User: The target is the bacterial outer membrane lipoprotein Blc.

Target sequence: MKKILQCIRYLALFTLPATLSGCLGYPAGVAPVSDFDINRYLGKWYEIARLDHPFERGLSEVTAEYSLREDDSVKVLNQGYSAADSEWESATGVARFVTGTDQGYLKVSFFGPFYGSYVVFELDHDNYEWAFVSGPNHDYLWLLSRSPHPDEALKARFVSTAKARGFDTTALIFVEHGALAPPSP

Starting binder: MTEEERIMARLAREKLLRYMREFQKVFPNPDSYQSLLILYIFAGQIAEEYGVEDPDELAEEVLEELRQ

Predicted complex (target, then binder):
């Protein structure tokens, strides 16, 4: 029992200096883009593809909307349709820059002081029409687009790029859009 | 799995469950989009803190208990 308590204390000491902002990070080979402009990134994005997780499982019509808050943090509104429940679902959160406002590296919280990584590692710098996004590891991957139906060339580029960066692209789900209208407020 | 790994996994699970019980007072449906996002973010952070290799499995174990 004493040895177990000492191990717990040593583990806590070793993990505290390594996690200045909690459990943040990004996969090897998935560096955030530079020259990122949050003002061009705001507004609505369609989720075109994902590596699936229980928090999105079964959702179609998935969108994310970003806006600036008064304190210059970013409001996050995620929406999706559940066919199993015949209803729209939403989640709200707050994103903040991790290393600087010109890097595509943010952290997102949906409640309390805990954050997950949000890493833009490829971006349409000319028009901000699409973005490739990762989380803290290779299990987290999204293709975002301003259009719900981007061309096949973009999807092919996404798959090729993600495969080159170590993601399992055979597990990708391509999200259905345009079959349903979201409910009016 | 070593004895130490079993102990750390149990402590991680207990900590995650404690936090999620507090959040259930605000987000009572553990299967909602909001609640699941919270759970998987917390699981990732707690798994890293305790050296747990599979944070998604940790989250799934706690989710089953939250549904009860």
């Amino acid at each position: 029992m004493k040895k177990i308590l000492q191990c717990i204390r040593y583990l806590a000491l070793f993990t505290l200096p390594a996690t200045l902002s909690g459990c943040l990070g990004y996969p090897a080979g998935v560096a955030p883009v530079s020259d990122f402009d949050i003002n061009r990134y705001l507004g609505k994005w369609y989720e075109i593809a994902r590596l699936d997780h229980p928090f999105e499982r079964g959702l179609s019509e998935v969108t994310a909307e970003y806006s600036l808050r008064e304190d210059d943090s970013v409001k996050v509104l995620n929406q999706g349709y559940s066919a199993a429940d015949s209803e729209w679902e939403s989640a709200t959160g707050v994103a903040r820059f991790v290393t600087g406002t010109d890097q595509g590296y943010l952290k997102v919280s949906f409640f309390g002081p805990f954050y997950g990584s949000y890493v833009v590692f490829e971006l349409d710098h000319d028009n901000y029409e699409w973005a490739f996004v990762s989380g803290p590891n290779h299990d987290y991957l999204w293709l975002l687009s301003r259009s719900p139906h981007p061309d096949e060339a973009l999807k092919a580029r996404f798959v090729s790029t993600a495969k080159a960066r170590g993601f399992d692209t055979t597990a990708l789900i391509f999200v259905e859009h345009g079959a349903l209208a979201p409910p009016s407020p | 799995m070593t004895e130490e790994e079993r102990i750390m996994a149990r402590l991680a699970r207990e900590k995650l469950l404690r936090y999620m019980r507090e959040f259930q007072k605000v987000f009572p449906n553990p299967d909602s989009y909001q609640s699941l996002l919270i759970l998987y973010i917390f699981a990732g952070q707690i798994a890293e803190e305790y050296g747990v290799e599979d944070p998604d499995e940790l989250a799934e174990e706690v989710l089953e208990e939250l549904r009860q």

All structures and effects discussed here come from computation, not from experiment. What does the binder mutation M8E do?

Expert: M8 sits in helix 1 and has no stable contact with the target. The mutation is expected to leave affinity essentially unchanged. Glutamate finds no steady partner either, and the starting design remains the reference, the best design so far.

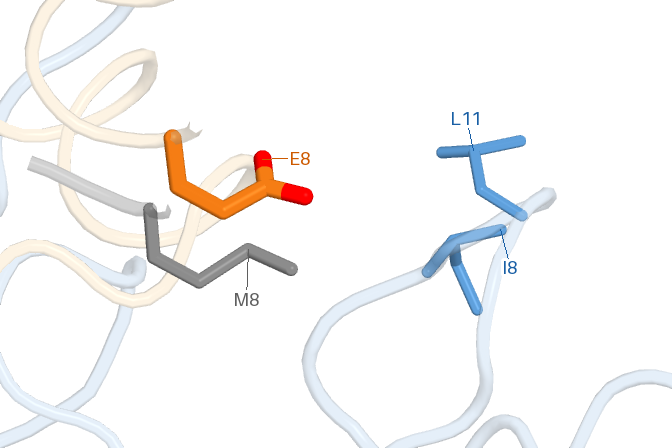
M8E is shown with target I8 and L11, with the old side chain in gray, the new one in orange and target residues in blue. Here and below, any dashes link polar atoms that lie close in one sampled model; the discussion ignores those that don't recur across predictions.

User: What about I41E?

Expert: I41, in helix 2, rests against target F110, F114, Y115 and G116. This mutant is a poorer predicted binder. It cannot be placed reliably on the target, so its contacts are unknown, but burying a charge among aromatic rings is probably costly.

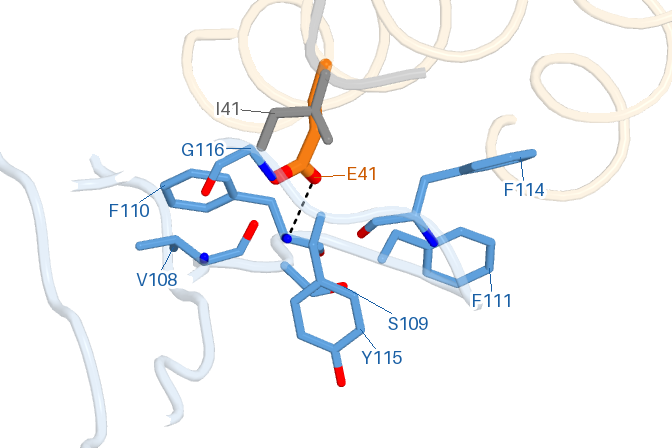
I41E appears with target residues including F110, F114, Y115 and G116.

User: And I7V?

Expert: I7, in helix 1, makes no lasting contact with the target. Predicted affinity stays about level. Valine also stays off the interface, and although binder E48 picks up a contact with target G22, the mutation is not kept.

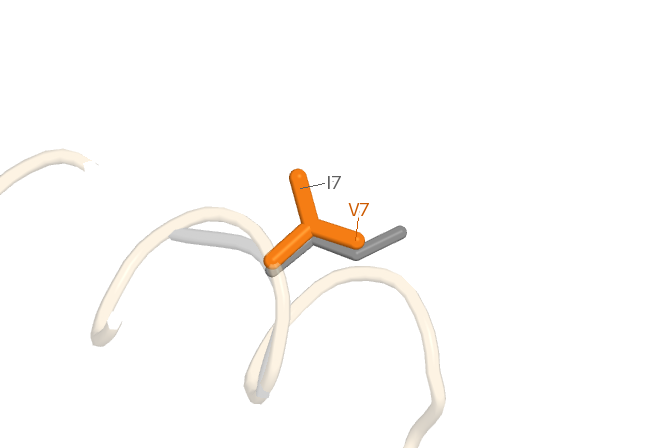
I7V is shown with the old binder laid onto the new pose and no target residue near enough to draw.

User: How does L37N fare?

Expert: L37, in helix 2, lies against target F55 and F110. The mutation is expected to reduce affinity sharply. No dependable binding arrangement emerges; a small polar amide is probably a poor substitute for leucine against these phenylalanines.

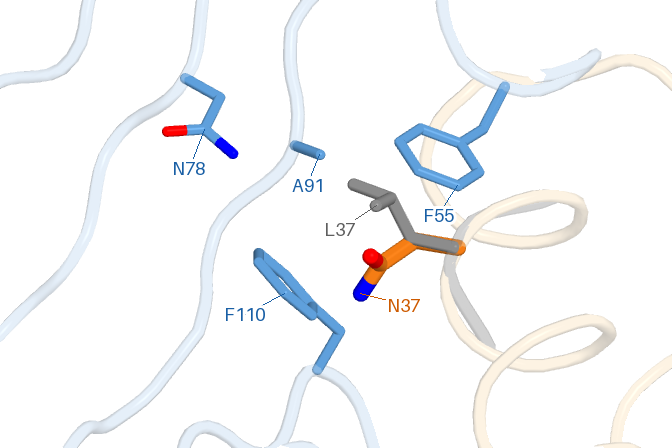
The L37N mutant is laid onto the earlier design's pose, with target F55, N78, A91 and F110.

User: What happens with F27W?

Expert: F27, in the loop after helix 1, touches target F111. The mutant is neither a better nor a poorer predicted binder, so F27 stays. Tryptophan holds no steady contact, which suggests that this position contributes little.

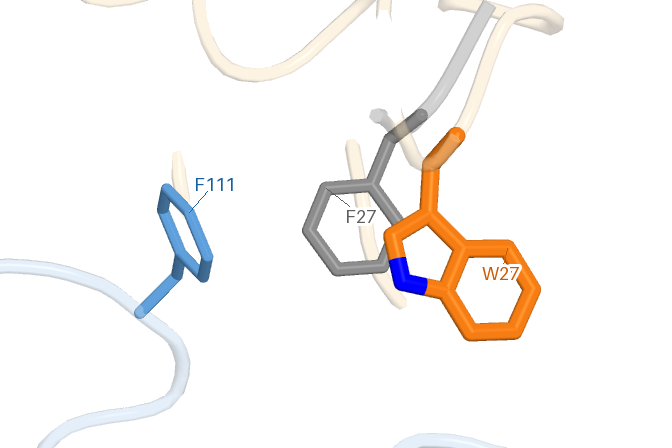
F27W is shown with target F111.

User: And L36Y?

Expert: L36, in helix 2, leans on target F55. Tyrosine here makes a far poorer predicted binder. The mutant has no trustworthy modelled placement, but one plausible reason is that the larger ring does not fit where leucine does.

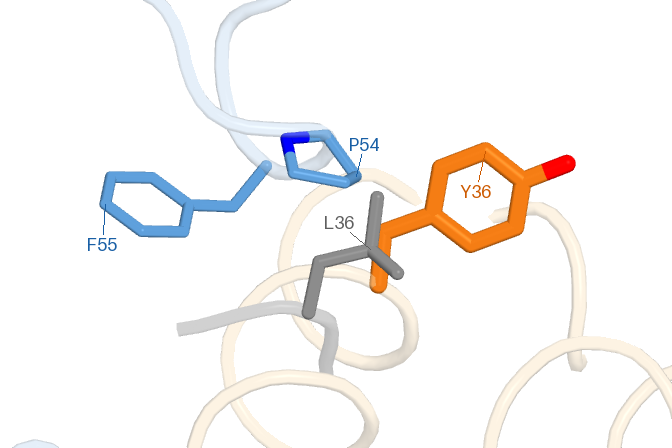
L36Y appears with target P54 and F55.

User: What does F23Y do?

Expert: F23, in helix 1, contacts target F111. Little change in affinity is expected, and the reference stands. The binder shifts, but tyrosine still meets F111, so the added hydroxyl seems tolerated without being useful.

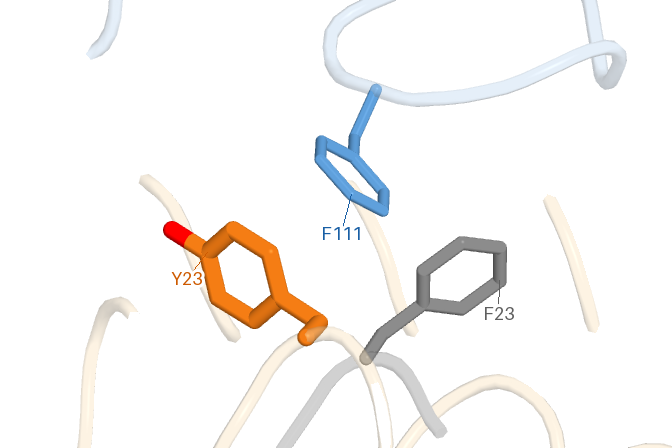
F23Y is drawn with target F111.

User: How about E49L?

Expert: E49, in helix 2, has no consistent target partner. This mutant is a comparable predicted binder and is not retained. The binder repositions, and leucine only grazes target I8 and L11, probably too lightly to matter.

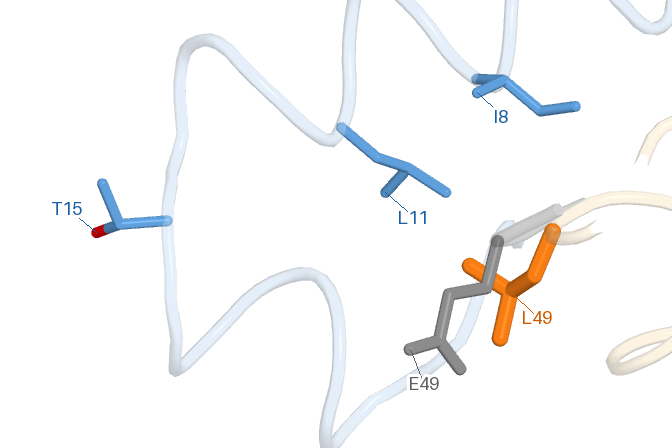
E49L is shown with target I8, L11 and T15.

User: And next to it, E48L?

Expert: E48, also in helix 2, sits against target C23. Expected affinity hardly moves, so glutamate stays. Leucine merely brushes C23, apparently finding little surface to bury.

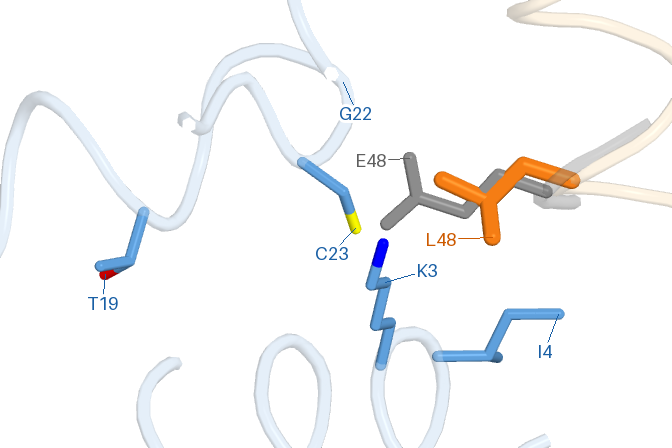
E48L appears with target residues including T19, G22 and C23.

User: What about I38T?

Expert: I38, in helix 2, contacts target F110 and F111. The mutation is expected to enhance affinity, and this mutant becomes the reference. Threonine keeps only the F111 contact, while the binder shifts so that its I46 reaches target F114 and its D56 hydrogen-bonds to target Y140. The smaller, still beta-branched side chain may let the binder settle differently, with the benefit arising elsewhere.

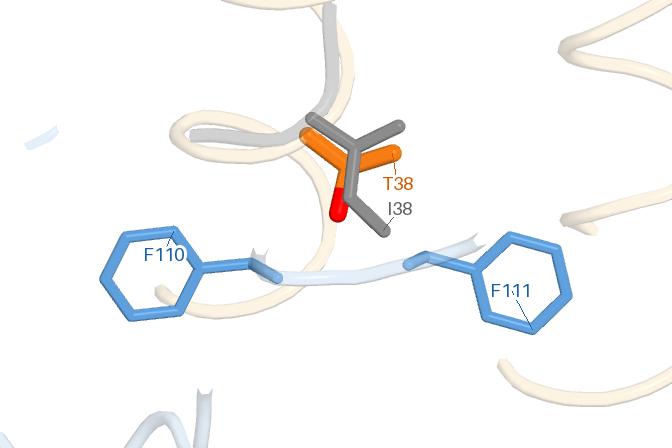
I38T is shown with target F110 and F111.

User: With T38 in place, what does F27V do?

Expert: The binder's loop residue F27 still touches target F111. Predicted affinity is much the same, and the mutation is not carried forward. Valine loses the steady contact, as tryptophan does, again suggesting that it is dispensable.

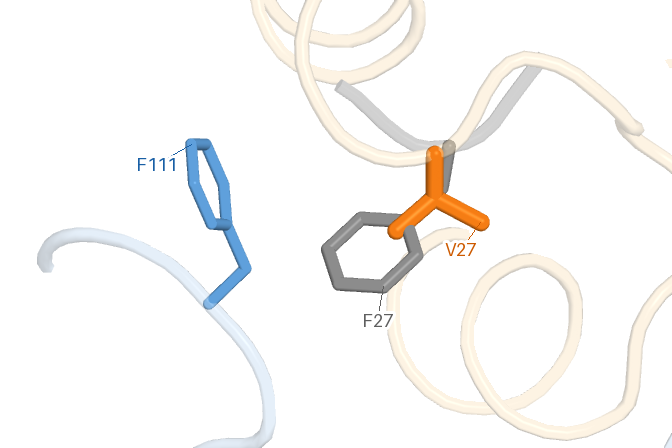
F27V is drawn with target F111.

User: How does Y33V fare?

Expert: Y33, in helix 2, spreads across target F55, E56, L59, N78, Q79, E89, S90 and A91, and its backbone hydrogen-bonds to E89. The result is a poorer predicted binder. Valine retains only packing against E89, and is probably too short to cover the surface that the ring does.

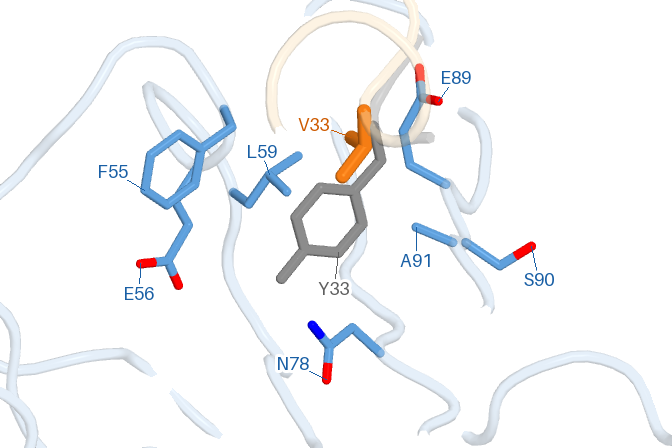
Y33V appears with target F55, E56, L59, N78, E89, S90 and A91.

User: And Q34N?

Expert: Q34, in helix 2, touches target A91 and hydrogen-bonds to the backbone of target T92 and F110. Shortening it is expected to reduce affinity. Asparagine keeps the A91 and T92 interactions but loses the bond to F110, probably for lack of reach. Elsewhere, binder F27 leaves target F111, binder I41 leaves target G116, and binder Y33 loses its backbone bond to target E89.

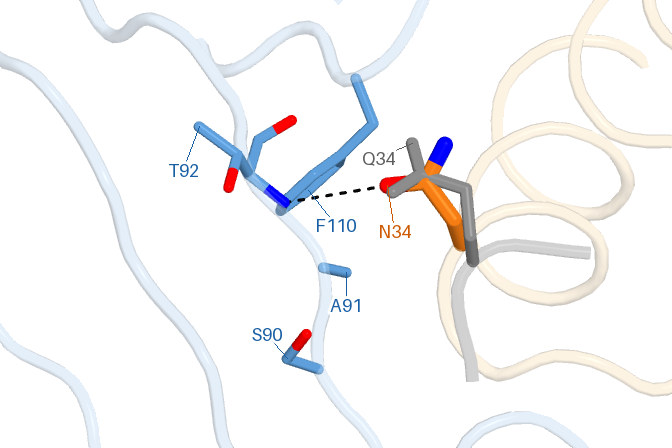
Q34N is shown with target S90, A91, T92 and F110.

User: What happens with F42K?

Expert: In the reference, F42 of helix 2 nestles against target F111 and F114. Lysine gives a poorer predicted binder. It contacts only F114, and the binder moves, losing the contact of its I46 with target F114 and the bond of its D56 to target Y140. A flexible, charged chain probably cannot bridge the target's rings as phenylalanine does.

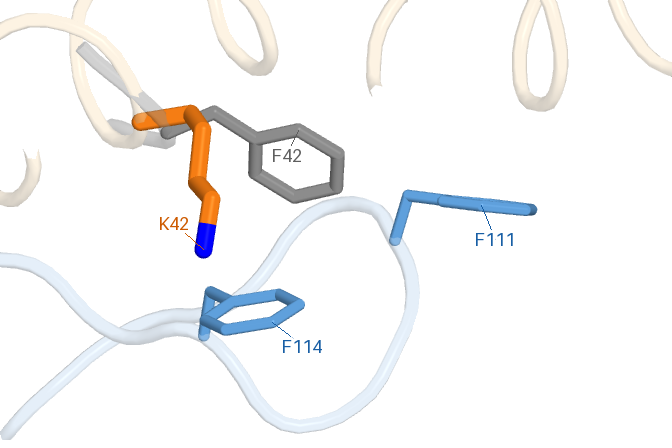
F42K is drawn with target F111 and F114.

User: What about E60D?

Expert: E60, in helix 3, just skims target P54. No appreciable change in affinity is predicted, so the reference holds. Aspartate skims P54 too, consistent with a peripheral role, and binder I41 loses its contact with target G116 at no evident cost.

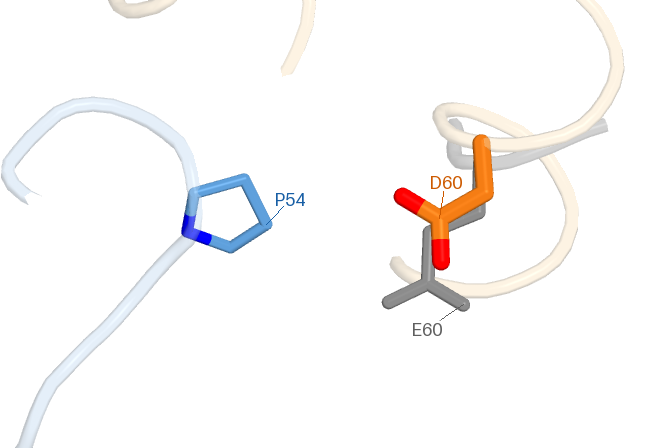
E60D appears with target P54.

User: How does Q45N fare?

Expert: In the reference, Q45 of helix 2 touches target F114 and hydrogen-bonds to the backbone of target L20 and Y115. This mutant is a better predicted binder and becomes the reference, carrying I38T with it. Asparagine keeps the F114 contact and the Y115 bond but drops the bond to L20. The contacts do not explain the gain, though a shorter chain might give up less freedom on binding.

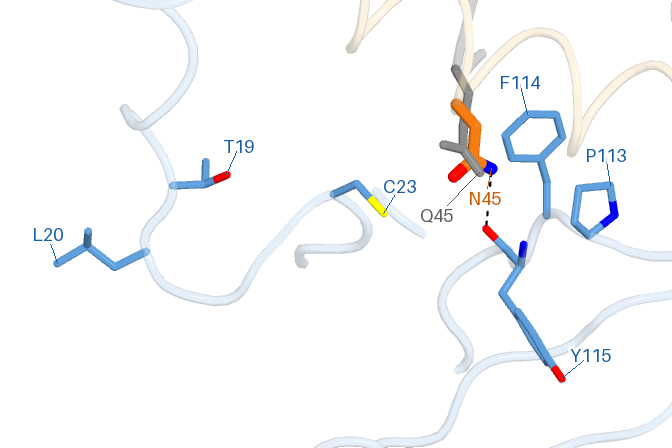
Q45N is shown with target residues including L20, F114 and Y115.

User: And F23V?

Expert: F23, in helix 1, lies against target F111. The mutation is expected to enhance affinity greatly, making this mutant the reference. Valine keeps the contact, and binder V26 now meets F111 as well, as it does in the starting design. Since the similarly bulky tyrosine is neutral in the starting background, removing the ring may be what lets helix 1 fit more closely around F111.

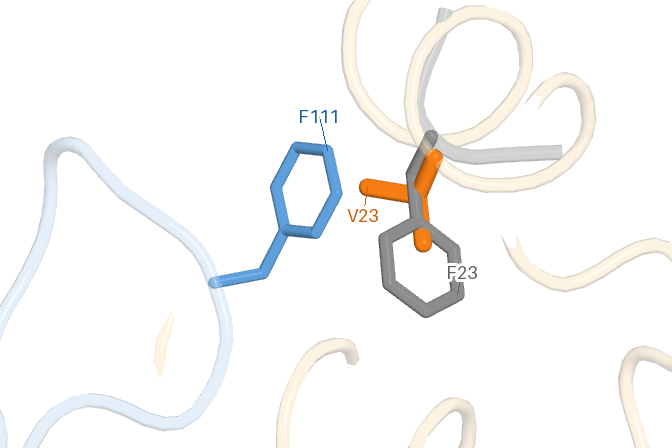
F23V is drawn with target F111.

User: Which design is best overall?

Expert: The one combining F23V, I38T and Q45N. It is a far better predicted binder than the start, and its interface is modelled with confidence.

Its sequence: MTEEERIMARLAREKLLRYMREVQKVFPNPDSYQSLLTLYIFAGNIAEEYGVEDPDELAEEVLEELRQ

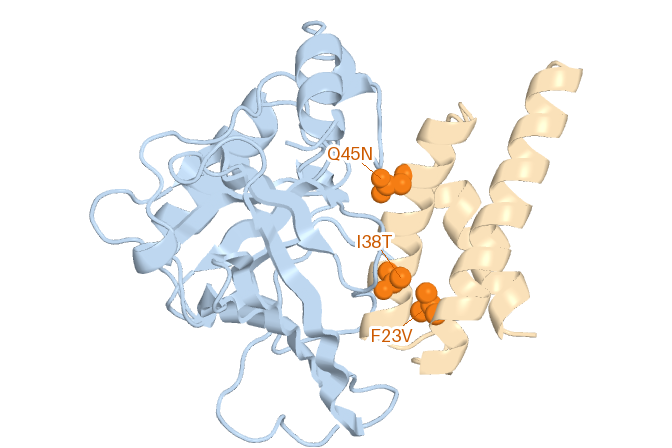
The whole final complex is shown with the target in pale blue, the binder in pale orange and the side chains that differ from the start as orange spheres.

User: What does this target want from a binder?

Expert: The predictions favor a largely hydrophobic face on helix 2, fitted to target F55, F110, F111 and F114. On the binder, that means a large aromatic at 33, leucines at 36 and 37, a nonpolar side chain such as isoleucine at 41, and phenylalanine at 42. Amides add hydrogen bonds to the target's backbone, and the preferred length depends on the site: glutamine at 34, asparagine at 45. Around target F111, smaller beta-branched residues are favored, with valine at binder position 23 and threonine at 38.

The predictions argue against a charge at binder positions 41 or 42, a polar amide at 37, a bulky ring at 36, and shortening 33 or 34. The mutations tried at 7, 8, 27, 48, 49 and 60 make little difference to expected affinity.